# Editing a minibinder against a HAD family hydrolase

A phenylalanine on one of the target's strands lay among valines and other nonpolar residues, facing the second helix of a 63-residue minibinder. The target was a HAD family hydrolase from Prevotellaceae, possibly a single domain of it. Every structure and outcome here came from computation, not experiment.

Target sequence: MEKLKNIKAIAFDADDTLWALQNYFEDVEHEYCELLAEYGKEKEISAALFETESKNMADLGYGCKAFTISLVENAVKVSHGKVEANVIAQIVDLGKSLLHLDAKPLEGVEKTLACFREMKKYKLAVFTKGELMDQENKLWRSGLQRYFDVVTIVSDKTPKAYHRLCRELDVTPDELVMVGNSLGV

Starting binder: SEEVEKLLKELDKLVKEESENFMGFLMILAAIYSKMDEKDRKEMEEKLDEYLAKMSEEQRKRQ

In silico complex, binder last:
């Protein structure tokens, strides 16, 4: 019975929607497990890392810094404190490498954003969870920032964060649609 | 053209399946839209409006 509202804004997730991220995390974890191979099999080290990350979520939240702390913490744990300092340095470098990704737009993304700008019907926004500096830097390196009217970076996608996005776009919730990857829709 | 018809078939498939790949849907639409004349663009924009409104409503129900 309700009338369909005219959509006035499209908000995009960033990581794994505009550019790849998850496979870089997976690559880092694989190399990390190789660095620690004398202390266990990859499956065992990976499971221990997941446990460490899960325990750290409440205090550290989501992001590359939290992940790097968990990598180091887990390395000390699985080695029973025997991991060498030079291995720890390599682990820190691995975690930091995620902060310097090129954030190259996924195939078709830039052309799609350009098309929607040309239509002149929709405000375009980024709405993403993450660390402010990391997300801003990735957006800048991607060259995609010029397509967006609003960039909203939050620590968590709560109802308050959603309403903040609506206010910044000057739309009601009925006038907004969100776009993410198949896992984060 | 034959290329446009193929893309329209893919778009219809994604809509019918209510595909979770919203970005994929938008990419196909963008590729077709640039190749359409003004009449076809207006028709496509109307279908897009309906699709986006439906997705927005579904997203709000999930919250």
């Amino acid at each position: 019975m309700e009338k369909l509202k005219n959509i006035k804004a499209i908000a995009f997730d960033a990581d794994d929607t505009l550019w790849a991220l998850q496979n870089y995390f997976e690559d880092v974890e694989h190399e990390y497990c190789e660095l620690l191979a004398e202390y266990g099999k990859e499956k065992e080290i990976s499971a221990a890392l997941f446990e460490t990350e899960s325990k750290n979520m409440a205090d550290l939240g989501y992001g590359c810094k939290a992940f790097t702390i968990s990598l180091v913490e887990n390395a000390v744990k699985v080695s029973h404190g025997k991991v060498e300092a030079n291995v720890i340095a390599q682990i820190v470098d691995l975690g930091k490498s995620l902060l310097h990704l090129d954030a190259k737009p996924l195939e078709g993304v830039e052309k799609t954003l350009a098309c929607f700008r040309e239509m002149k019907k929709y405000k375009l926004a980024v709405f993403t969870k993450g660390e402010l500096m990391d997300q801003e830097n990735k957006l800048w390196r991607s060259g995609l920032q010029r397509y967006f009217d609003v960039v909203t970076i939050v620590s968590d996608k709560t109802p308050k964060a959603y309403h903040r996005l609506c206010r910044e776009l000057d739309v009601t919730p009925d006038e907004l649609v969100m776009v993410g990857n198949s896992l984060g829709v | 053209s034959e290329e446009v018809e193929k893309l329209l078939k893919e778009l219809d498939k994604l809509v019918k399946e209510e595909s979770e790949n919203f970005m994929g849907f938008l990419m196909i639409l963008a590729a077709i839209y640039s190749k359409m004349d003004e009449k076809d663009r207006k028709e496509m924009e109307e279908k897009l409006d309906e699709y986006l409104a439906k997705m927005s409503e579904e997203q709000r129900k999930r919250q």

Each round edited the parent sequence, the best design up to that point, and was compared with it.

## Round 1

The predicted outcome of leucine 26 to glutamate, leucine 29 to phenylalanine and alanine 53 to arginine was a large loss of binding. The variant could not be placed reliably. In helix 2, binder Leu26 had rested against target Phe12, Phe116 and Val179, whereas the other two residues had only grazed the target. Burying a charge among those nonpolar groups was a plausible cause.

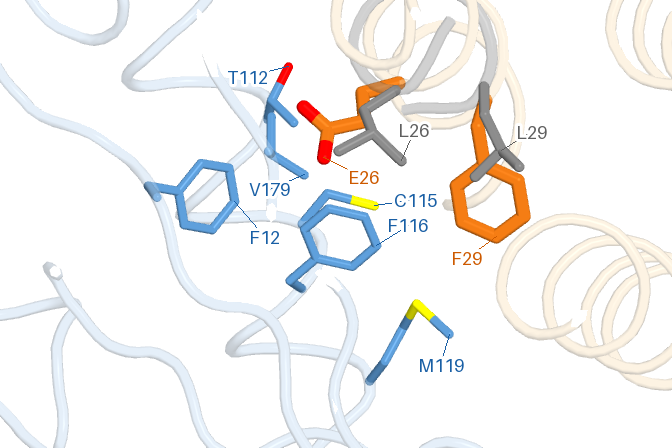
Binder edits leucine 26 to glutamate and leucine 29 to phenylalanine near target Phe12, Phe116 and Val179, with old side chains gray, new ones orange and target residues blue. These views use one predicted model apiece and draw its polar contacts as dashes; the text follows the consensus of the predictions, so the two can differ.

## Round 2

With arginine 41 to glutamate and leucine 52 to phenylalanine, predicted binding was far poorer. No dependable pose emerged. In helix 3, binder Leu52 had fitted against target Ile7 and Tyr122, where a rigid ring may have lacked room. The charge reversal near target Glu118 could also have contributed.

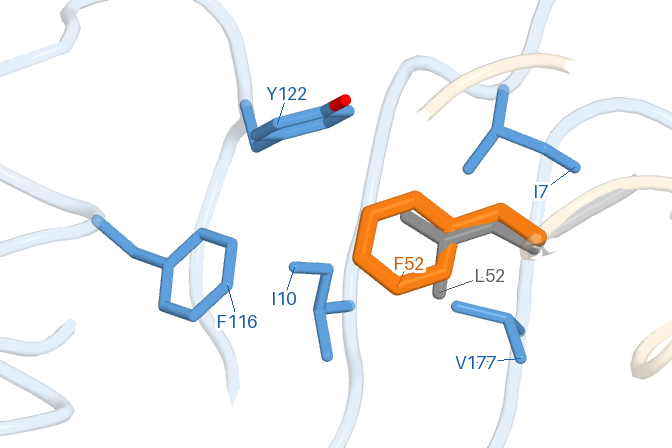
Binder leucine 52 to phenylalanine near target Ile7 and Tyr122.

## Round 3

In silico, affinity declined with serine 56 to arginine and glutamine 59 to methionine. Binder Arg56 kept serine's hydrogen bond to the target Leu176 backbone and added one to that of Asp174, but lost the packing against Val177. Binder Met59, whose side chain cannot donate a hydrogen bond, gave up glutamine's bond to the target Met178 backbone. Either loss may have mattered.

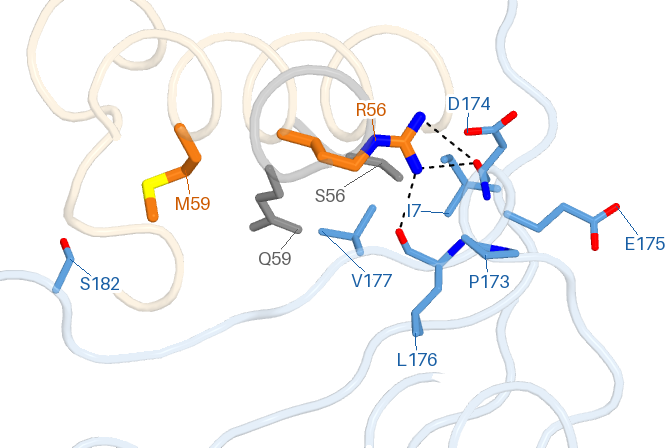
Binder serine 56 to arginine and glutamine 59 to methionine near target Asp174, Leu176 and Val177.

## Round 4

The model indicated that methionine 23 to alanine, leucine 29 to valine and tyrosine 33 to arginine greatly weakened the interface. Binder Met23 had spanned target Phe12, Val109, Thr112 and Val179, while alanine held on to none of them. That vacancy probably outweighed binder Val29's contact with target Phe116 and binder Arg33's salt bridge with target Glu118.

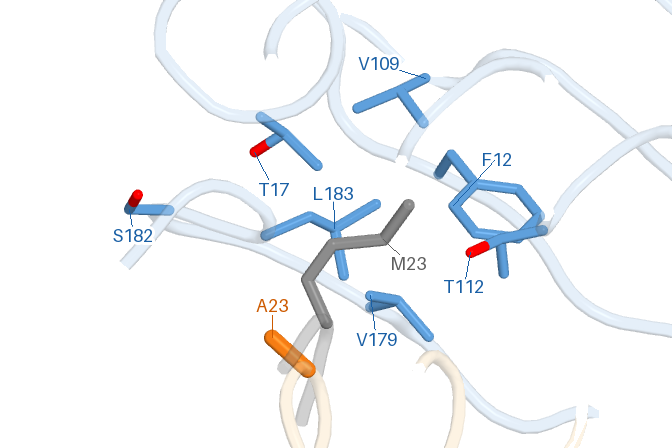
Binder methionine 23 to alanine near target Phe12, Val109, Thr112 and Val179.

## Round 5

Leucine 26 to asparagine, methionine 27 to glutamine and arginine 62 to serine made for a much worse predicted binder. Its position on the target was unresolved. Binder Arg62 had made no lasting contact, but Met27 had covered target Gly108 and Val109 alongside Leu26. As in round 1, polar groups seemed ill suited to this greasy surface.

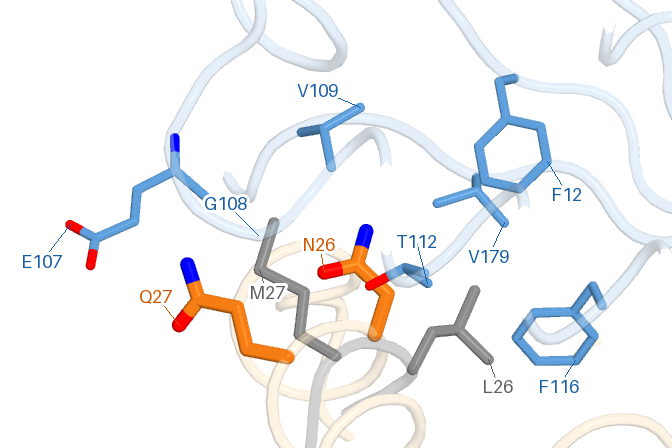
Binder leucine 26 to asparagine and methionine 27 to glutamine, laid onto the parent's pose near target Phe12, Gly108 and Val109.

## Round 6

Modelled binding was impaired by tyrosine 33 to phenylalanine and glutamate 57 to isoleucine. Without its hydroxyl, the ring at binder position 33 still met target Met119 but no longer Cys115, a possible cost. Binder position 57 only brushed target Leu4 before and after.

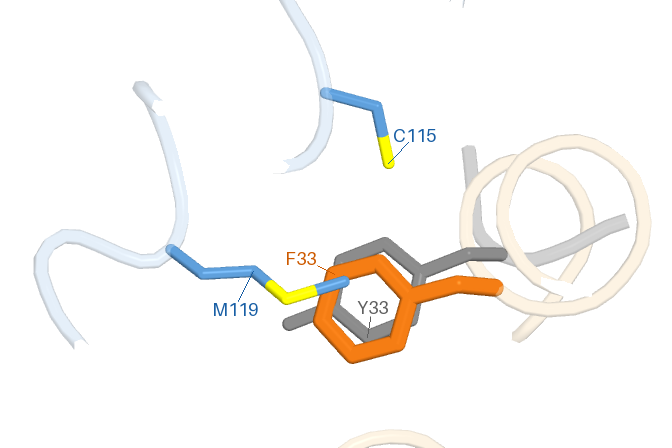
Binder tyrosine 33 to phenylalanine near target Cys115 and Met119.

## Round 7

The computed outcome of alanine 30 to tryptophan and arginine 60 to phenylalanine was a large loss of binding. No convincing complex formed. Binder Ala30 had sat against target Thr112 and Cys115, where an indole could have forced the helices apart. The replacement of binder Arg60, which had touched target Pro173 and Asp174, could not be cleared of blame.

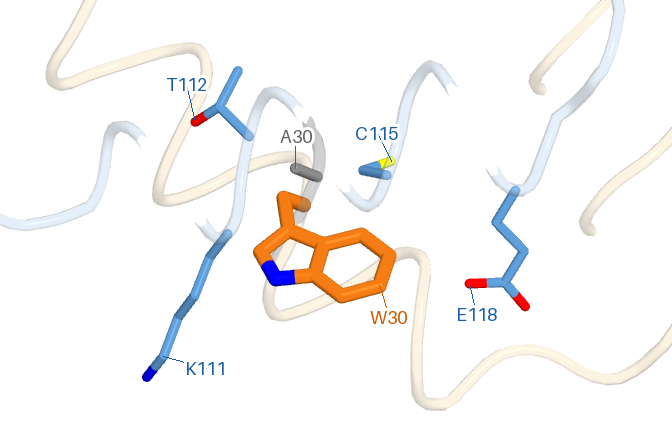
Binder alanine 30 to tryptophan near target Thr112 and Cys115.

## Round 8

With phenylalanine 22 to methionine and methionine 27 to isoleucine, predicted binding was better. Binder Met22 kept the contact with target Val179, while Ile27 retained target Gly108 but lost Val109. Elsewhere, binder Leu52 gained target Ile10, and binder Leu26 slipped off target Phe12. Both edits preserved nonpolar character, but the contacts did not explain the gain. This variant became the parent sequence.

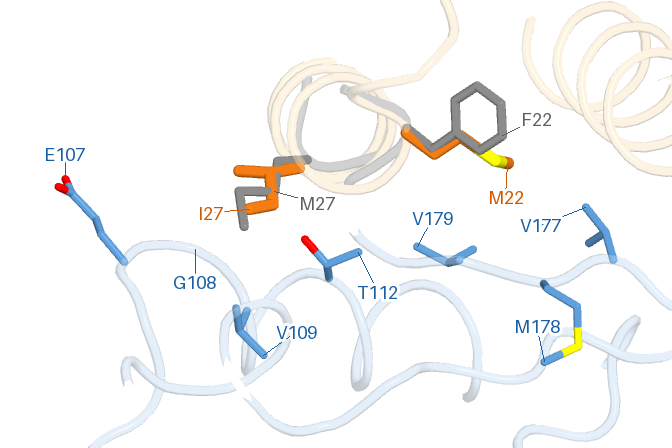
Binder methionine 27 to isoleucine and phenylalanine 22 to methionine near target Gly108, Val109 and Val179.

## Round 9

In silico, affinity with alanine 30 to glutamate and alanine 53 to isoleucine was about on par with the parent sequence. Binder Glu30 added target Lys111 to alanine's contacts, and binder Ile53 extended from target Leu4 to Lys5 and Asn6. Binder Leu48 lost target Tyr122, perhaps offsetting these additions. Neither edit was kept.

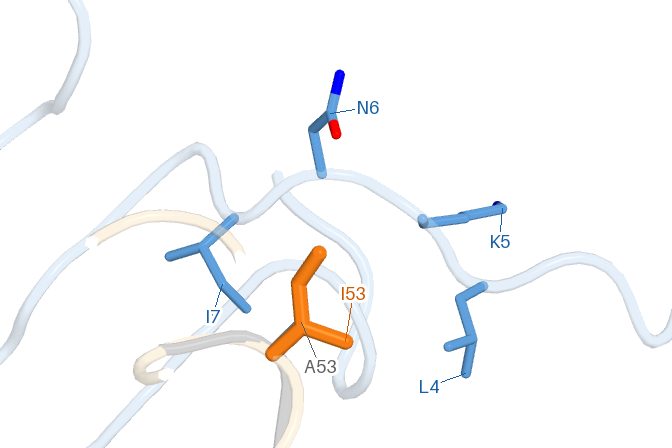
Binder alanine 53 to isoleucine near target Leu4, Lys5 and Asn6.

## Round 10

The model indicated that asparagine 21 to threonine, isoleucine 28 to lysine and arginine 60 to alanine strengthened the interface. In the loop before helix 2, binder Thr21 hydrogen-bonded to target Asn181, where asparagine had found no steady partner. Binder position 28 stayed off the interface, and Ala60 met target Met1 in place of Pro173 and Asp174.

The pose shifted, returning binder Leu26 to target Phe12 and letting binder Asp49 bond to the target Ile7 backbone. The new hydrogen bonds may have helped, though no edit could be credited alone. All three passed into the parent sequence.

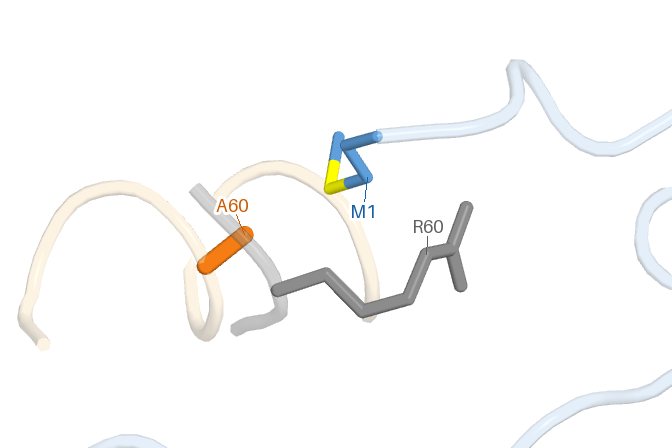
Binder arginine 60 to alanine near target Met1, with the old binder laid onto the new pose.

## Round 11

Leucine 26 to tyrosine and alanine 60 to isoleucine made for a worse predicted binder. Binder Tyr26 kept target Phe116 and Val179 but traded Phe12 for Ile10, while binder Ile60 lost target Met1. Both larger side chains may have fitted less well.

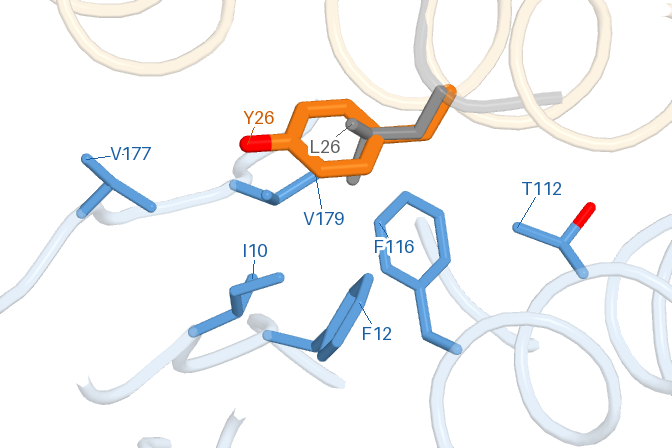
Binder leucine 26 to tyrosine near target Ile10, Phe12, Phe116 and Val179.

## Round 12

Modelled binding was essentially unchanged by glutamate 18 to proline, alanine 30 to glutamate and glutamate 45 to leucine. Binder position 18 remained unengaged, and position 45 still touched target Met119. Binder Glu30 again reached target Lys111, so this edge appeared to tolerate a flexible acid beside a lysine. The parent sequence stood.

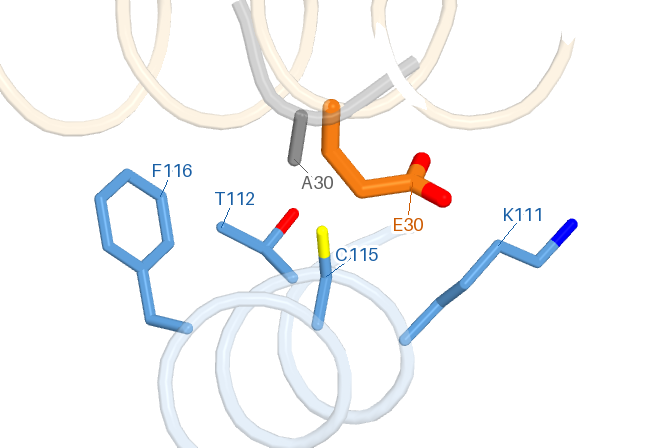
Binder alanine 30 to glutamate near target Lys111, Thr112 and Cys115.

## Round 13

The predicted outcome of tyrosine 33 to tryptophan and leucine 48 to methionine was no real change in binding. Binder Trp33 kept target Cys115 and Met119 and added Glu118. Binder Met48 kept target Met119 and Tyr122 and added Phe116, while binder Leu52 lost target Ile7. Both sites seemed to accept a similar side chain with longer reach, but neither edit was retained.

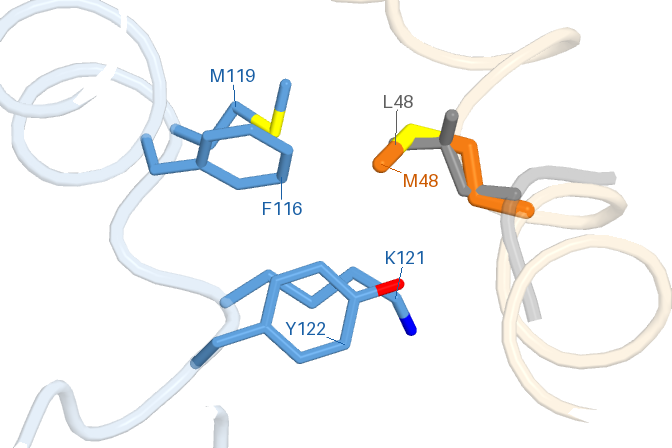
Binder leucine 48 to methionine near target Phe116, Met119 and Tyr122.

## Round 14

With leucine 26 to phenylalanine, aspartate 49 to asparagine and alanine 53 to valine, predicted binding was poorer. The pose moved, and binder Phe26, like tyrosine before it, missed target Phe12. Binder Asn49 hydrogen-bonded to target Lys5, Asn6 and Ile7 but lost aspartate's salt bridge to Lys121 and bond to Tyr122. Binder Val53's packing against target Lys5 and Ile7 apparently did not compensate.

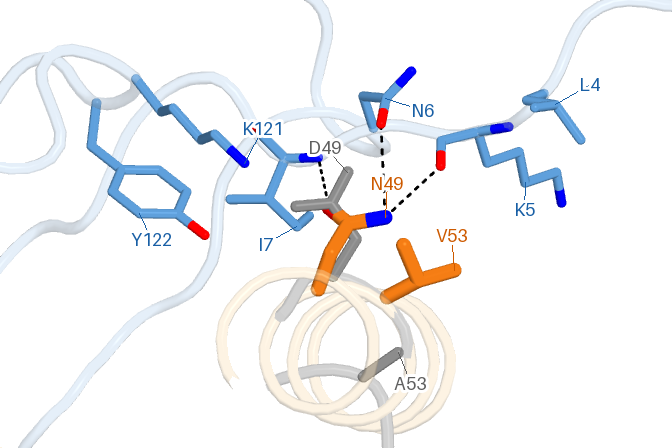
Binder aspartate 49 to asparagine and alanine 53 to valine near target Lys5, Ile7, Lys121 and Tyr122.

## Round 15

In silico, affinity declined with alanine 30 to leucine and glutamate 45 to leucine. Binder position 45 still met target Met119, as in the neutral round 12, so suspicion fell on Leu30. It reached further, to target Phe116 and Met119, while binder Leu26 lost target Phe12 and binder Leu48 lost target Met119 and Tyr122. Unlike glutamate, which extended toward the edge, leucine may have crowded the core.

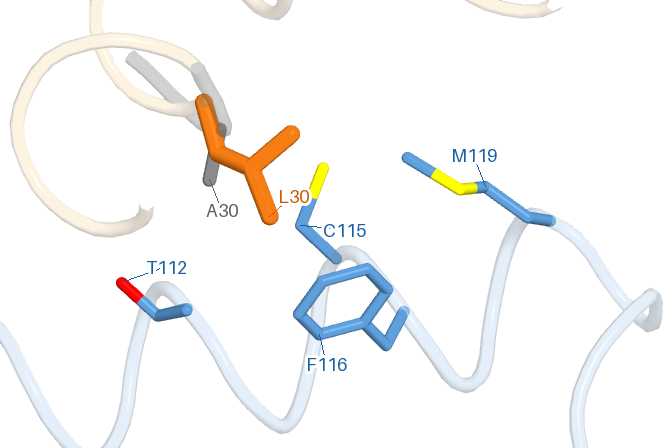
Binder alanine 30 to leucine near target Thr112, Cys115, Phe116 and Met119.

## Round 16

The model indicated that aspartate 49 to glutamate and glutamate 57 to glutamine weakened the interface. Binder Gln57 picked up target Leu4, but Glu49 merely touched target Asn6, losing the bonds to Ile7, Lys121 and Tyr122. Together with round 14, this suggested that the site needed both aspartate's charge and its short reach.

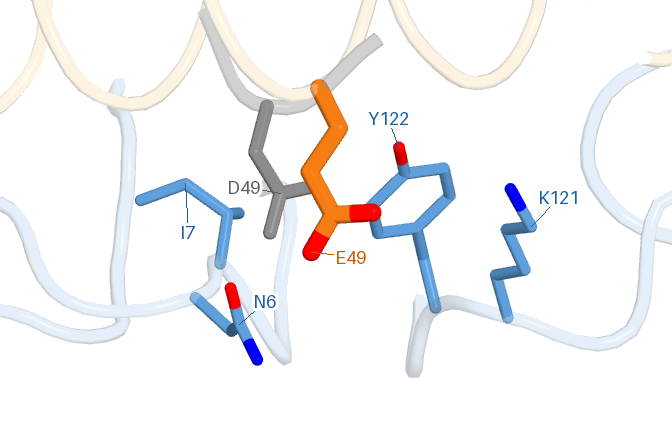
Binder aspartate 49 to glutamate near target Asn6, Ile7, Lys121 and Tyr122.

## The resulting design

The best design came from round 10 and carried Thr21, Met22, Ile27, Lys28 and Ala60. It was predicted to bind far better than the starting binder, with a confidently modelled interface.

Final binder: SEEVEKLLKELDKLVKEESETMMGFLIKLAAIYSKMDEKDRKEMEEKLDEYLAKMSEEQAKRQ

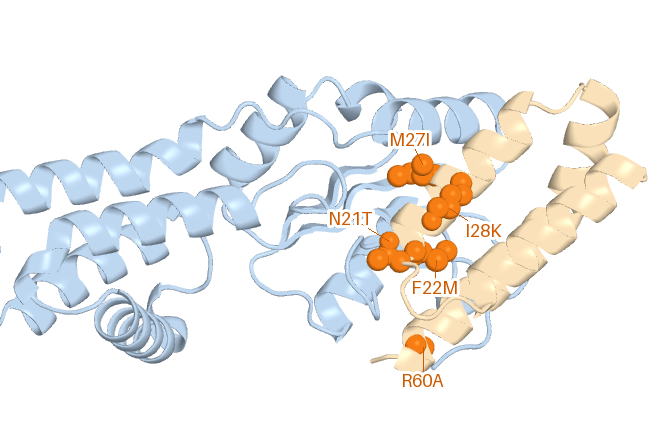
The whole final complex, with the target pale blue, the binder pale orange and side chains differing from the start as orange spheres.

## What the target wanted

Edits were always tested in groups, so preferences at single positions remained inferences. The predictions favored a nonpolar face on binder helix 2, with long, flexible Met23 and aliphatic Leu26 over target Phe12 and Val179, flanked by Met22 and Ile27. Binder position 30 suited alanine or glutamate, and position 33 suited tyrosine or tryptophan against target Cys115 and Met119.

On binder helix 3, they favored leucine or methionine at 48, leucine at 52 and a small residue at 60. Polar anchoring came from binder Asp49, joining target Ile7, Lys121 and Tyr122, and binder Thr21, beside target Asn181.

The predictions argued against shortening binder Met23, placing polar or aromatic residues at 26, adding hydrophobic bulk at 30, 52 or 60, and changing the charge or length of Asp49. Extra contacts at the rim were not enough to improve predicted binding.